Nanobody variants against a bacterial polymerase beta nucleotidyltransferase domain-containing protein

Target sequence: MGGIVDLDKQLLEKIVNLILSHKKPEKVVLFGSRAEGSSKKTSDIDIAVFAKDWTSRDFNIVKNCLEEEIATPLKFDVVNFYGLTKESLKTNILKKGRVIYEA

Starting nanobody, numbered sequentially along the chain: QWQLVESGGGLVQAGGSLRLSCTASGFTISDILFGWYRQTAGNEREWVAFIGSSGSTNYADSVKGRFTISRDNAKNTVYLQMNSLKPEDTAVYYCAAFNVFRGTASWGQGTPVTVSS

Predicted starting complex, target first:
């Protein structure tokens, strides 16, 4: 929602731009430590990518591209949703995450 | 309903130029990220270019220096100017609109481009 957005429109557009310019996923969701109690604080940008056909190389390329191309002091965490094993994290992403792209 | 209609495709000789248009209806494009994609038979859609709501642009390496994406918010239209066309550019070209706040994507029906050698 606009009133508590940690990221502005231009940053969200650039995240979607850089992910989709690499390879099209099923869905991209922003999530945060506040939503799921992660040890990663709100200082990171946490992105869940829903893509069954992506390899670990794809995720590494995207993470590096985001960090290289986006001028921010924040770090990026890019996770493979389908590789997650912690059920509470998956539930928080699905219920409390902000969808920024869905096919 | 969000609708996108592409136009401007056709047959052109190598070295030639075409200008594609993508006209939106059902929404105003001012806050929307747009992209052009292309697809050849038997392959997935390939990203070609993006234009952000602020006018910032990004291009696939294969088209840099030859293609230009632009937007005209007053006409609710996004363009792809394609210069120095090559046979490899032969594809169906699709316009896509991405609302990053809602996470939604809308696609046009495509406009075919054939570049003859």
């Amino acid at each position: 929602m606009g009133g508590i957005v940690d990221l502005d429109k231009q940053l969200l557009e650039k995240i979607v731009n850089l992910i989709l310019s690499h390879k099209k996923p099923e869905k991209v969701v922003l999530f945060g430590s506040r939503a799921e109690g992660s040890s990663k604080k709100t200082s990171d940008i946490d992105i869940a990518v829903f893509a069954k056909d992506w390899t670990s190389r794809d995720f590494n390329i995207v993470k590096n591209c985001l960090e290289e191309e986006i001028a921010t002091p924040l770090k990026f965490d890019v996770v493979n949703f389908y590789g997650l094993t912690k059920e509470s994290l998956k539930t928080n992403i699905l219920k409390k995450g902000r969808v920024i792209y869905e096919a | 309903q969000w609708q996108l209609v592409e136009s401007g495709g056709g047959l052109v000789q190598a070295g030639g130029s075409l200008r594609l248009s993508c006209t939106a209806s059902g929404f105003t494009i001012s806050d929307i990220l747009f992209g052009w994609y292309r697809q050849t038979a038997g392959n997935e859609r390939e990203w070609v270019a993006f234009i952000g709501s602020s006018g910032s642009t990004n291009y696939a390496d294969s088209v840099k220096g030859r293609f230009t994406i632009s937007r005209d918010n007053a006409k609710n239209t996004v363009y792809l100017q394609m210069n120095s066309l090559k046979p490899e550019d032969t594809a169906v070209y699709y316009c896509a609109a991405f609302n990053v706040f809602r996470g939604t994507a809308s696609w046009g029906q495509g406009t075919p481009v054939t570049v003859s050698s």

Every structure and outcome here reflects a computed view of the interface, and none was measured in a laboratory.

1. With tyrosine in place of the binder's Phe50, leucine in place of Asn58 and phenylalanine in place of Gly103, the complex was predicted to form far less readily than with the starting design. Originally, Phe50 lay against target Asn17, Leu20 and Ser21, Asn58 hydrogen-bonded to target Asn17, and Gly103 paired backbones with target Glu102. No reliable pose emerged to show which change mattered.

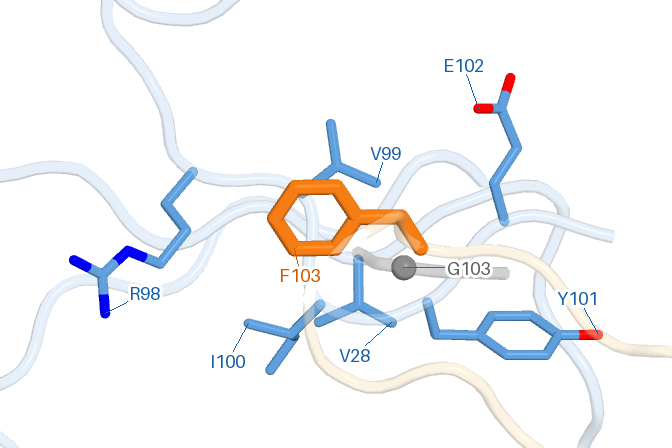
Phenylalanine in place of Gly103, overlaid on the earlier pose near target Tyr101 and Glu102, with the old residue gray, the new orange and the target blue. Throughout, dashed lines are the polar contacts of just the one model drawn; a bond that most other predictions lack is treated as absent in the text.

2. Aspartate in place of Phe101 and alanine in place of Arg102 seemed to hurt predicted binding badly. In CDR3, Phe101 had rested on target Lys9 and Leu12, while Arg102 only grazed target Val99. Lost nonpolar contact may explain the result, but the candidate's placement was uncertain.

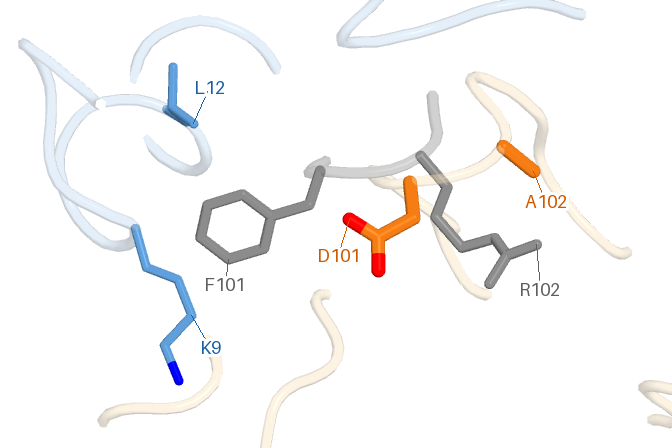
Aspartate and alanine in place of Phe101 and Arg102, overlaid near target Lys9 and Leu12.

3. Isoleucine in place of both Phe98 and Phe101 strengthened predicted binding, and this candidate became the current lead. Binder Ile98 kept contact with target Tyr101 and exchanged Leu20 for Val16. Binder Ile101 stayed on target Lys9, left Leu12 and gained a backbone hydrogen bond with target Arg98. Binder Leu33 also reached target Asn17, and Ala105 reached target Tyr101, suggesting that the smaller side chains let the loops settle closer.

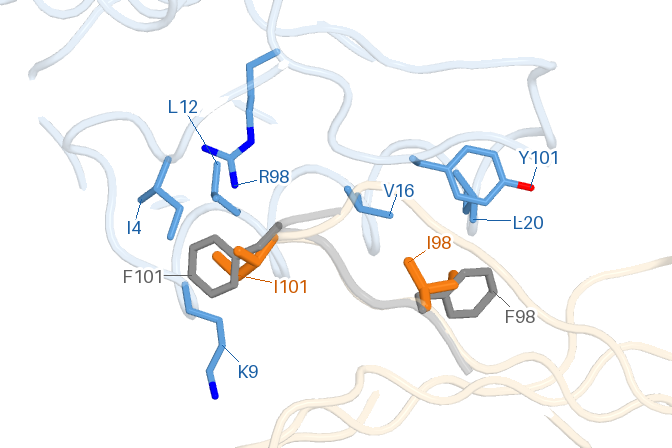
Isoleucine in place of Phe98 and Phe101, with target Lys9, Val16, Arg98 and Tyr101.

4. For threonine in place of Leu33, isoleucine in place of Phe50 and histidine in place of Ala105, the computed verdict was a large loss. The first two positions had covered the target helix from Glu13 to Ser21, and Ala105 had met target Tyr101. Thinner coverage of the helix was a possible cause, with no dependable pose to confirm it.

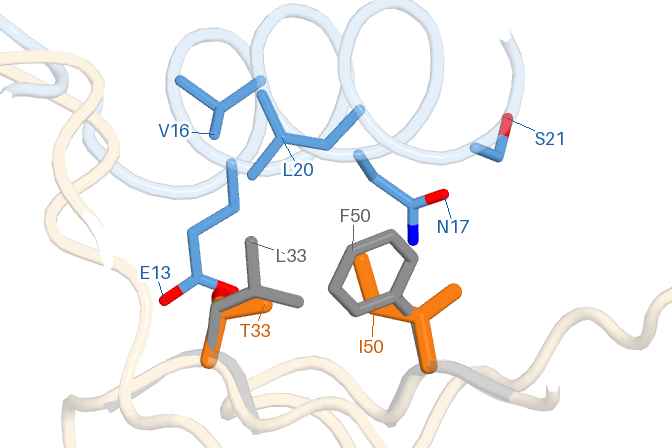
Threonine and isoleucine in place of Leu33 and Phe50, overlaid near target Val16, Asn17 and Leu20.

5. The candidate with arginine in place of Asp31, tyrosine in place of Ser53 and serine in place of Ile101 was expected to associate far less readily than the current lead. Asp31 had formed a salt bridge with target Lys9, which Ile101 also touched, and Ser53 had hydrogen-bonded to target Gln10 and Glu13. Charge repulsion and crowding were plausible, though the new contacts were unresolved.

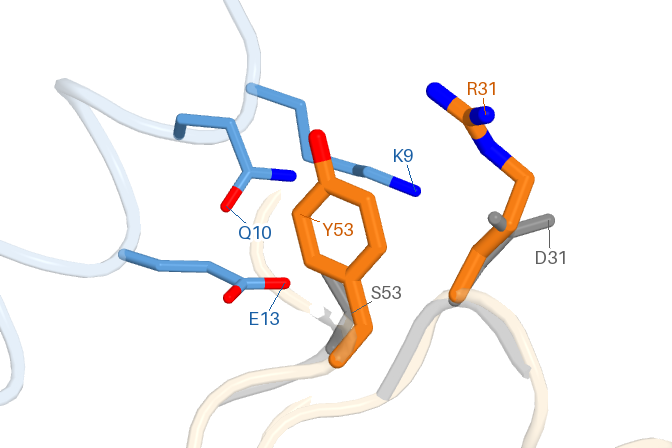
Arginine and tyrosine in place of Asp31 and Ser53, overlaid near target Lys9, Gln10 and Glu13.

6. I read aspartate in place of Ser30, serine in place of Phe50 and phenylalanine in place of Asn99 as a large loss for predicted binding. Ser50 hydrogen-bonded to target Asn17, but the ring's packing disappeared, as did the bond from binder Asn58. Positions 30 and 99 made little or no contact. Gains elsewhere, including binder Ile98 against target Leu20, apparently could not compensate.

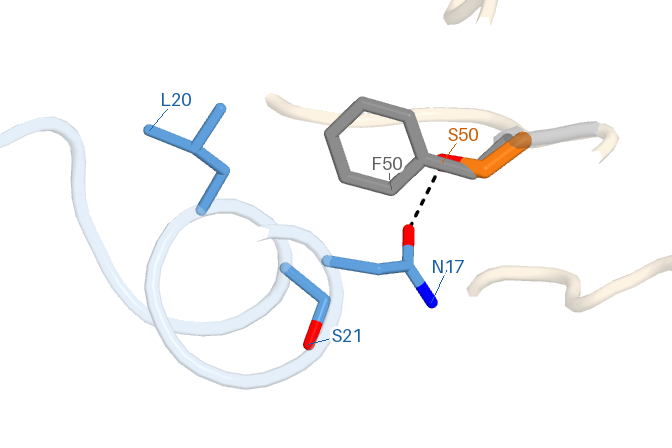
Serine in place of Phe50, with target Asn17, Leu20 and Ser21.

7. With lysine in place of Asp31 and glutamine in place of Asn58, the modelled complex formed far less readily. No trustworthy pose remained. Lysine would turn an attraction to target Lys9 into repulsion, and the longer glutamine might overshoot target Asn17.

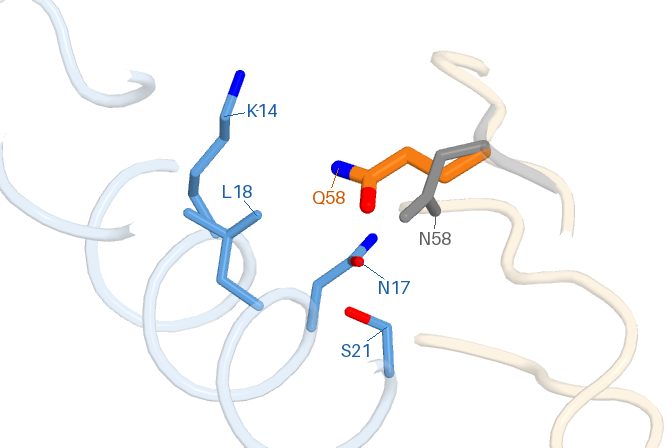
Glutamine in place of Asn58, overlaid near target Asn17 and Ser21.

8. Arginine in place of Gly52 and lysine in place of Ala105 appeared to hurt predicted binding severely. Gly52 had just brushed target Glu13, and Ala105 had sat against target Tyr101. Long, charged side chains may not have fitted there, although the binder could not be placed reliably.

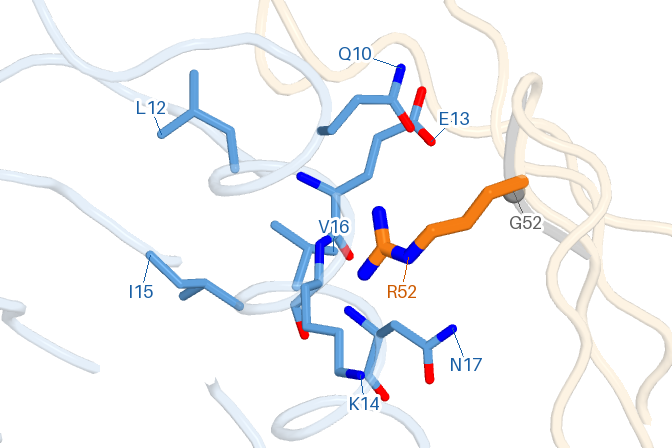
Arginine in place of Gly52, overlaid near target Glu13, Lys14 and Asn17.

9. Glutamine in place of Ser54 and leucine in place of Ile101 strengthened modelled binding, and both were carried forward. Gln54 lay against target Gln10, where serine had made a hydrogen bond, and neighbouring Ser53 gained a hydrogen bond to target Lys9. Leu101 preserved the contacts with target Lys9 and Arg98. The contacts changed in CDR2, but neither substitution was tested alone.

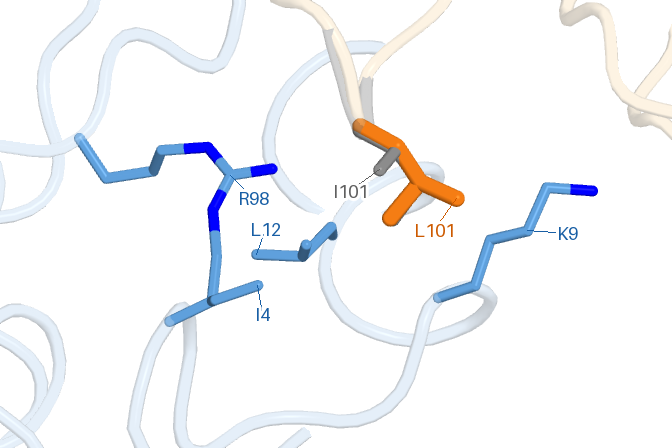
Leucine in place of Ile101, with target Lys9, Leu12 and Arg98.

10. For methionine in place of Leu33, aspartate in place of Asn99 and isoleucine in place of Leu101, the computed verdict was a gain, and all three entered the current lead. Met33 covered target Glu13, Val16 and Asn17 as leucine had, and Asp99 still only skimmed target Ile100. Ile101 kept target Lys9 but lacked the bond to Arg98. These contacts did not explain the improvement.

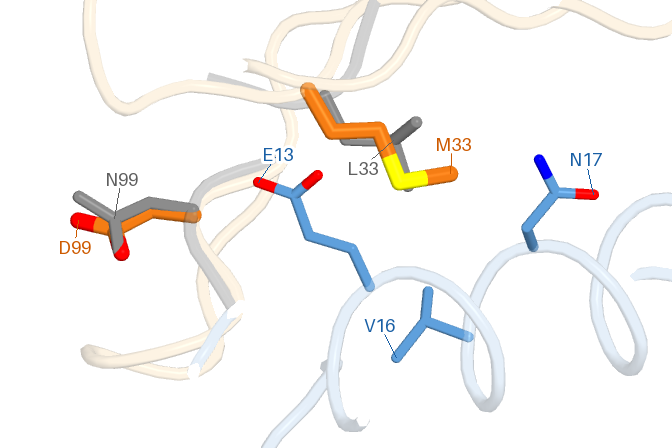
Methionine and aspartate in place of Leu33 and Asn99, with target Glu13, Val16 and Asn17.

11. The candidate with histidine in place of Asp31, isoleucine in place of Met33 and tyrosine in place of Val100 was predicted to associate far less readily than the current lead. Asp31 by now only grazed the target, whereas Val100 nestled against target Leu12, Glu13 and Val16. Tyrosine may have been too large there, but no firm pose was available to check.

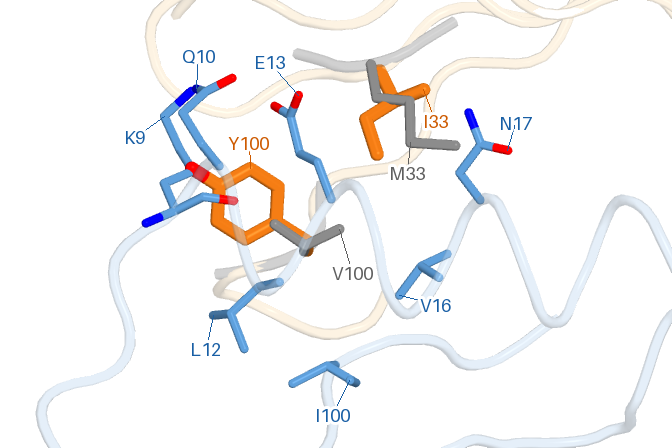
Isoleucine and tyrosine in place of Met33 and Val100, overlaid near target Leu12, Glu13 and Val16.

12. I took leucine in place of Asp31 and glycine in place of Met33 to be a heavy loss for predicted binding. Glycine removed the side chain covering target Glu13, Val16 and Asn17, while leucine removed a negative charge near target Lys9. Either could have contributed, and the resulting pose was uncertain.

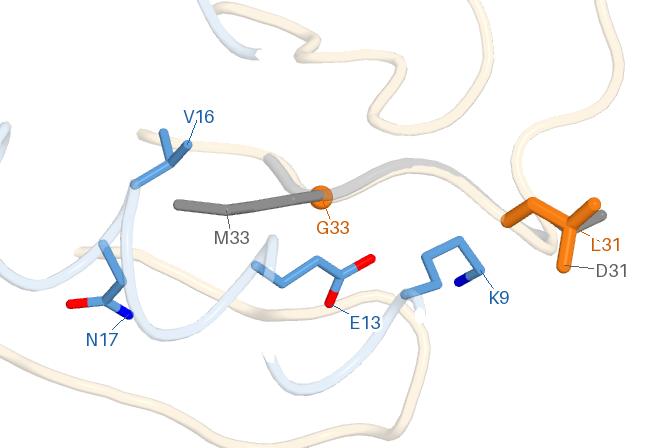
Leucine and glycine in place of Asp31 and Met33, overlaid near target Lys9, Glu13 and Val16.

13. With threonine in place of Ser53 and valine in place of Gly103, the complex was expected to form far less readily. Ser53 had hydrogen-bonded to target Lys9, Gln10 and Glu13, and Gly103 to the backbone of target Glu102. Branched side chains may have disturbed either close approach, though no convincing arrangement emerged.

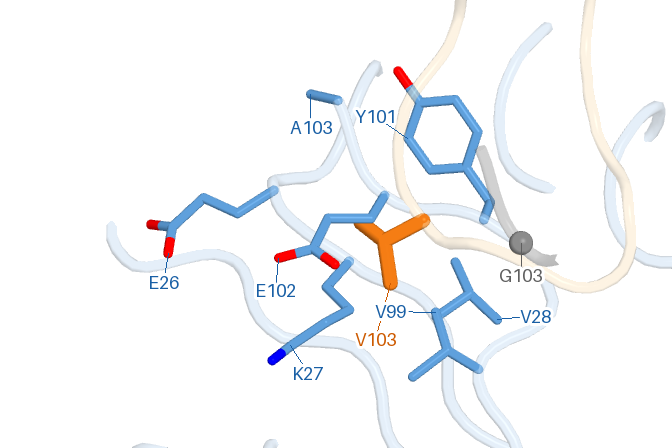
Valine in place of Gly103, overlaid near target Tyr101 and Glu102.

14. Aspartate in place of Gln54 and tryptophan in place of Val100 seemed to hurt modelled binding greatly. Gln54 had leaned on target Gln10, and Val100 on target Leu12, Glu13 and Val16. As in candidate 11, an aromatic residue at binder position 100 coincided with an unreliable pose, suggesting limited room against the helix.

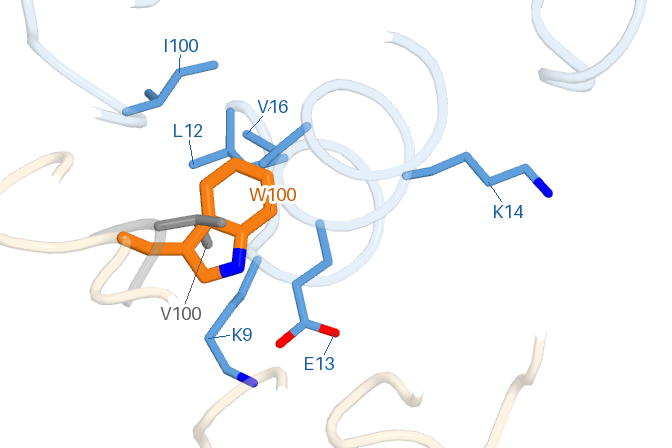
Tryptophan in place of Val100, overlaid near target Leu12, Glu13 and Val16.

15. Glycine in place of Met33, tyrosine in place of Gly52 and leucine in place of Arg102 weakened predicted binding. Tyr52 gained packing against target Glu13 and Lys14, but Gly33 scarcely reached the helix and Leu102 stayed peripheral. Binder Phe50 lost target Leu20 and Ser21, and binder Ile98 lost target Tyr101. The lost packing probably outweighed the new contacts.

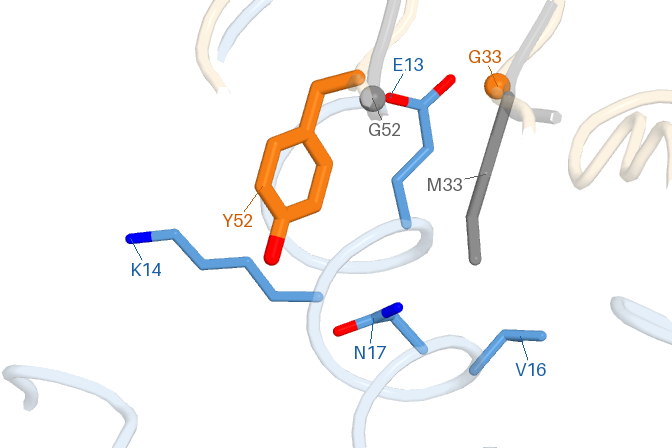
Glycine and tyrosine in place of Met33 and Gly52, with target Glu13, Lys14 and Val16.

16. For serine in place of Asn58 and leucine in place of Asp99, the predicted verdict was a large loss. Ser58 still hydrogen-bonded to target Asn17, but Leu99 made no consistent contact, and binder Ala105 lost a backbone hydrogen bond with target Glu102. Together with candidate 6, this hinted that a hydrophobic residue at binder position 99 may be unfavourable.

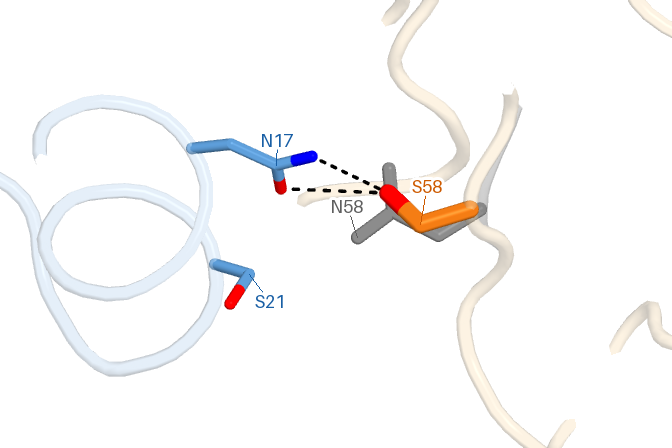
Serine in place of Asn58, with target Asn17 and Ser21.

17. The candidate with serine in place of Gln54 and glutamate in place of Ile101 was predicted to associate about as readily as the current lead, which was retained. Ser54 restored the hydrogen bond to target Gln10, and Glu101 lay against target Lys9 as isoleucine had. Glutamate's extra length may allow packing that aspartate in candidate 2 could not supply.

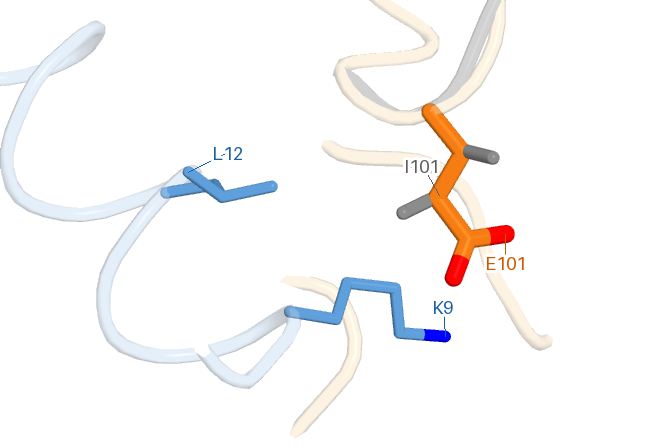
Glutamate in place of Ile101, with target Lys9 and Leu12.

Candidate 10 was the best overall, with a confidently modelled interface and predicted binding far better than the start. It differed from the start by Met33, Gln54, Ile98, Asp99 and Ile101.

Final sequence: QWQLVESGGGLVQAGGSLRLSCTASGFTISDIMFGWYRQTAGNEREWVAFIGSQGSTNYADSVKGRFTISRDNAKNTVYLQMNSLKPEDTAVYYCAAIDVIRGTASWGQGTPVTVSS

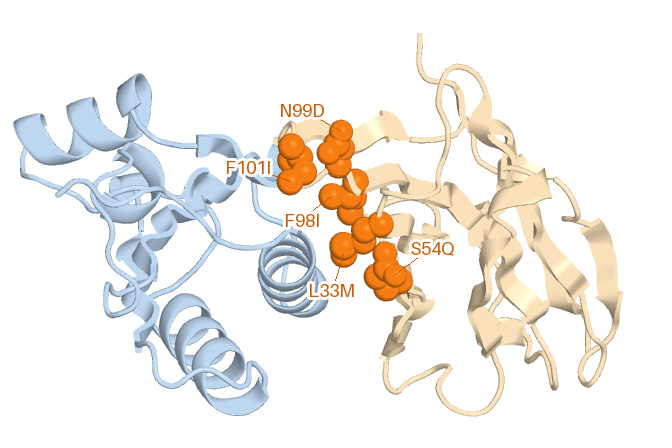
The whole final complex, with the target pale blue, the binder pale orange and side chains that differ from the start as orange spheres.

The predictions favoured a binder that covered the target helix from Lys9 to Ser21 with nonpolar side chains: methionine or leucine at binder position 33, aromatic Trp47 and Phe50, and compact Val100. Binder Ser53 and Asn58 added hydrogen bonds along that helix, while position 101 accepted isoleucine, leucine or glutamate against target Lys9. On the target strand, binder Ile98 and Ala105 met target Tyr101, and the small Gly103 and Ala105 paired backbones with target Glu102.

The predictions disfavoured candidates with more bulk at binder positions 52, 53, 100, 103 or 105, much smaller residues at 33 or 50, a hydrophobic residue at 99, or replacements for Asp31 or Asn58. Because every candidate combined substitutions, these preferences for individual positions remain inferences.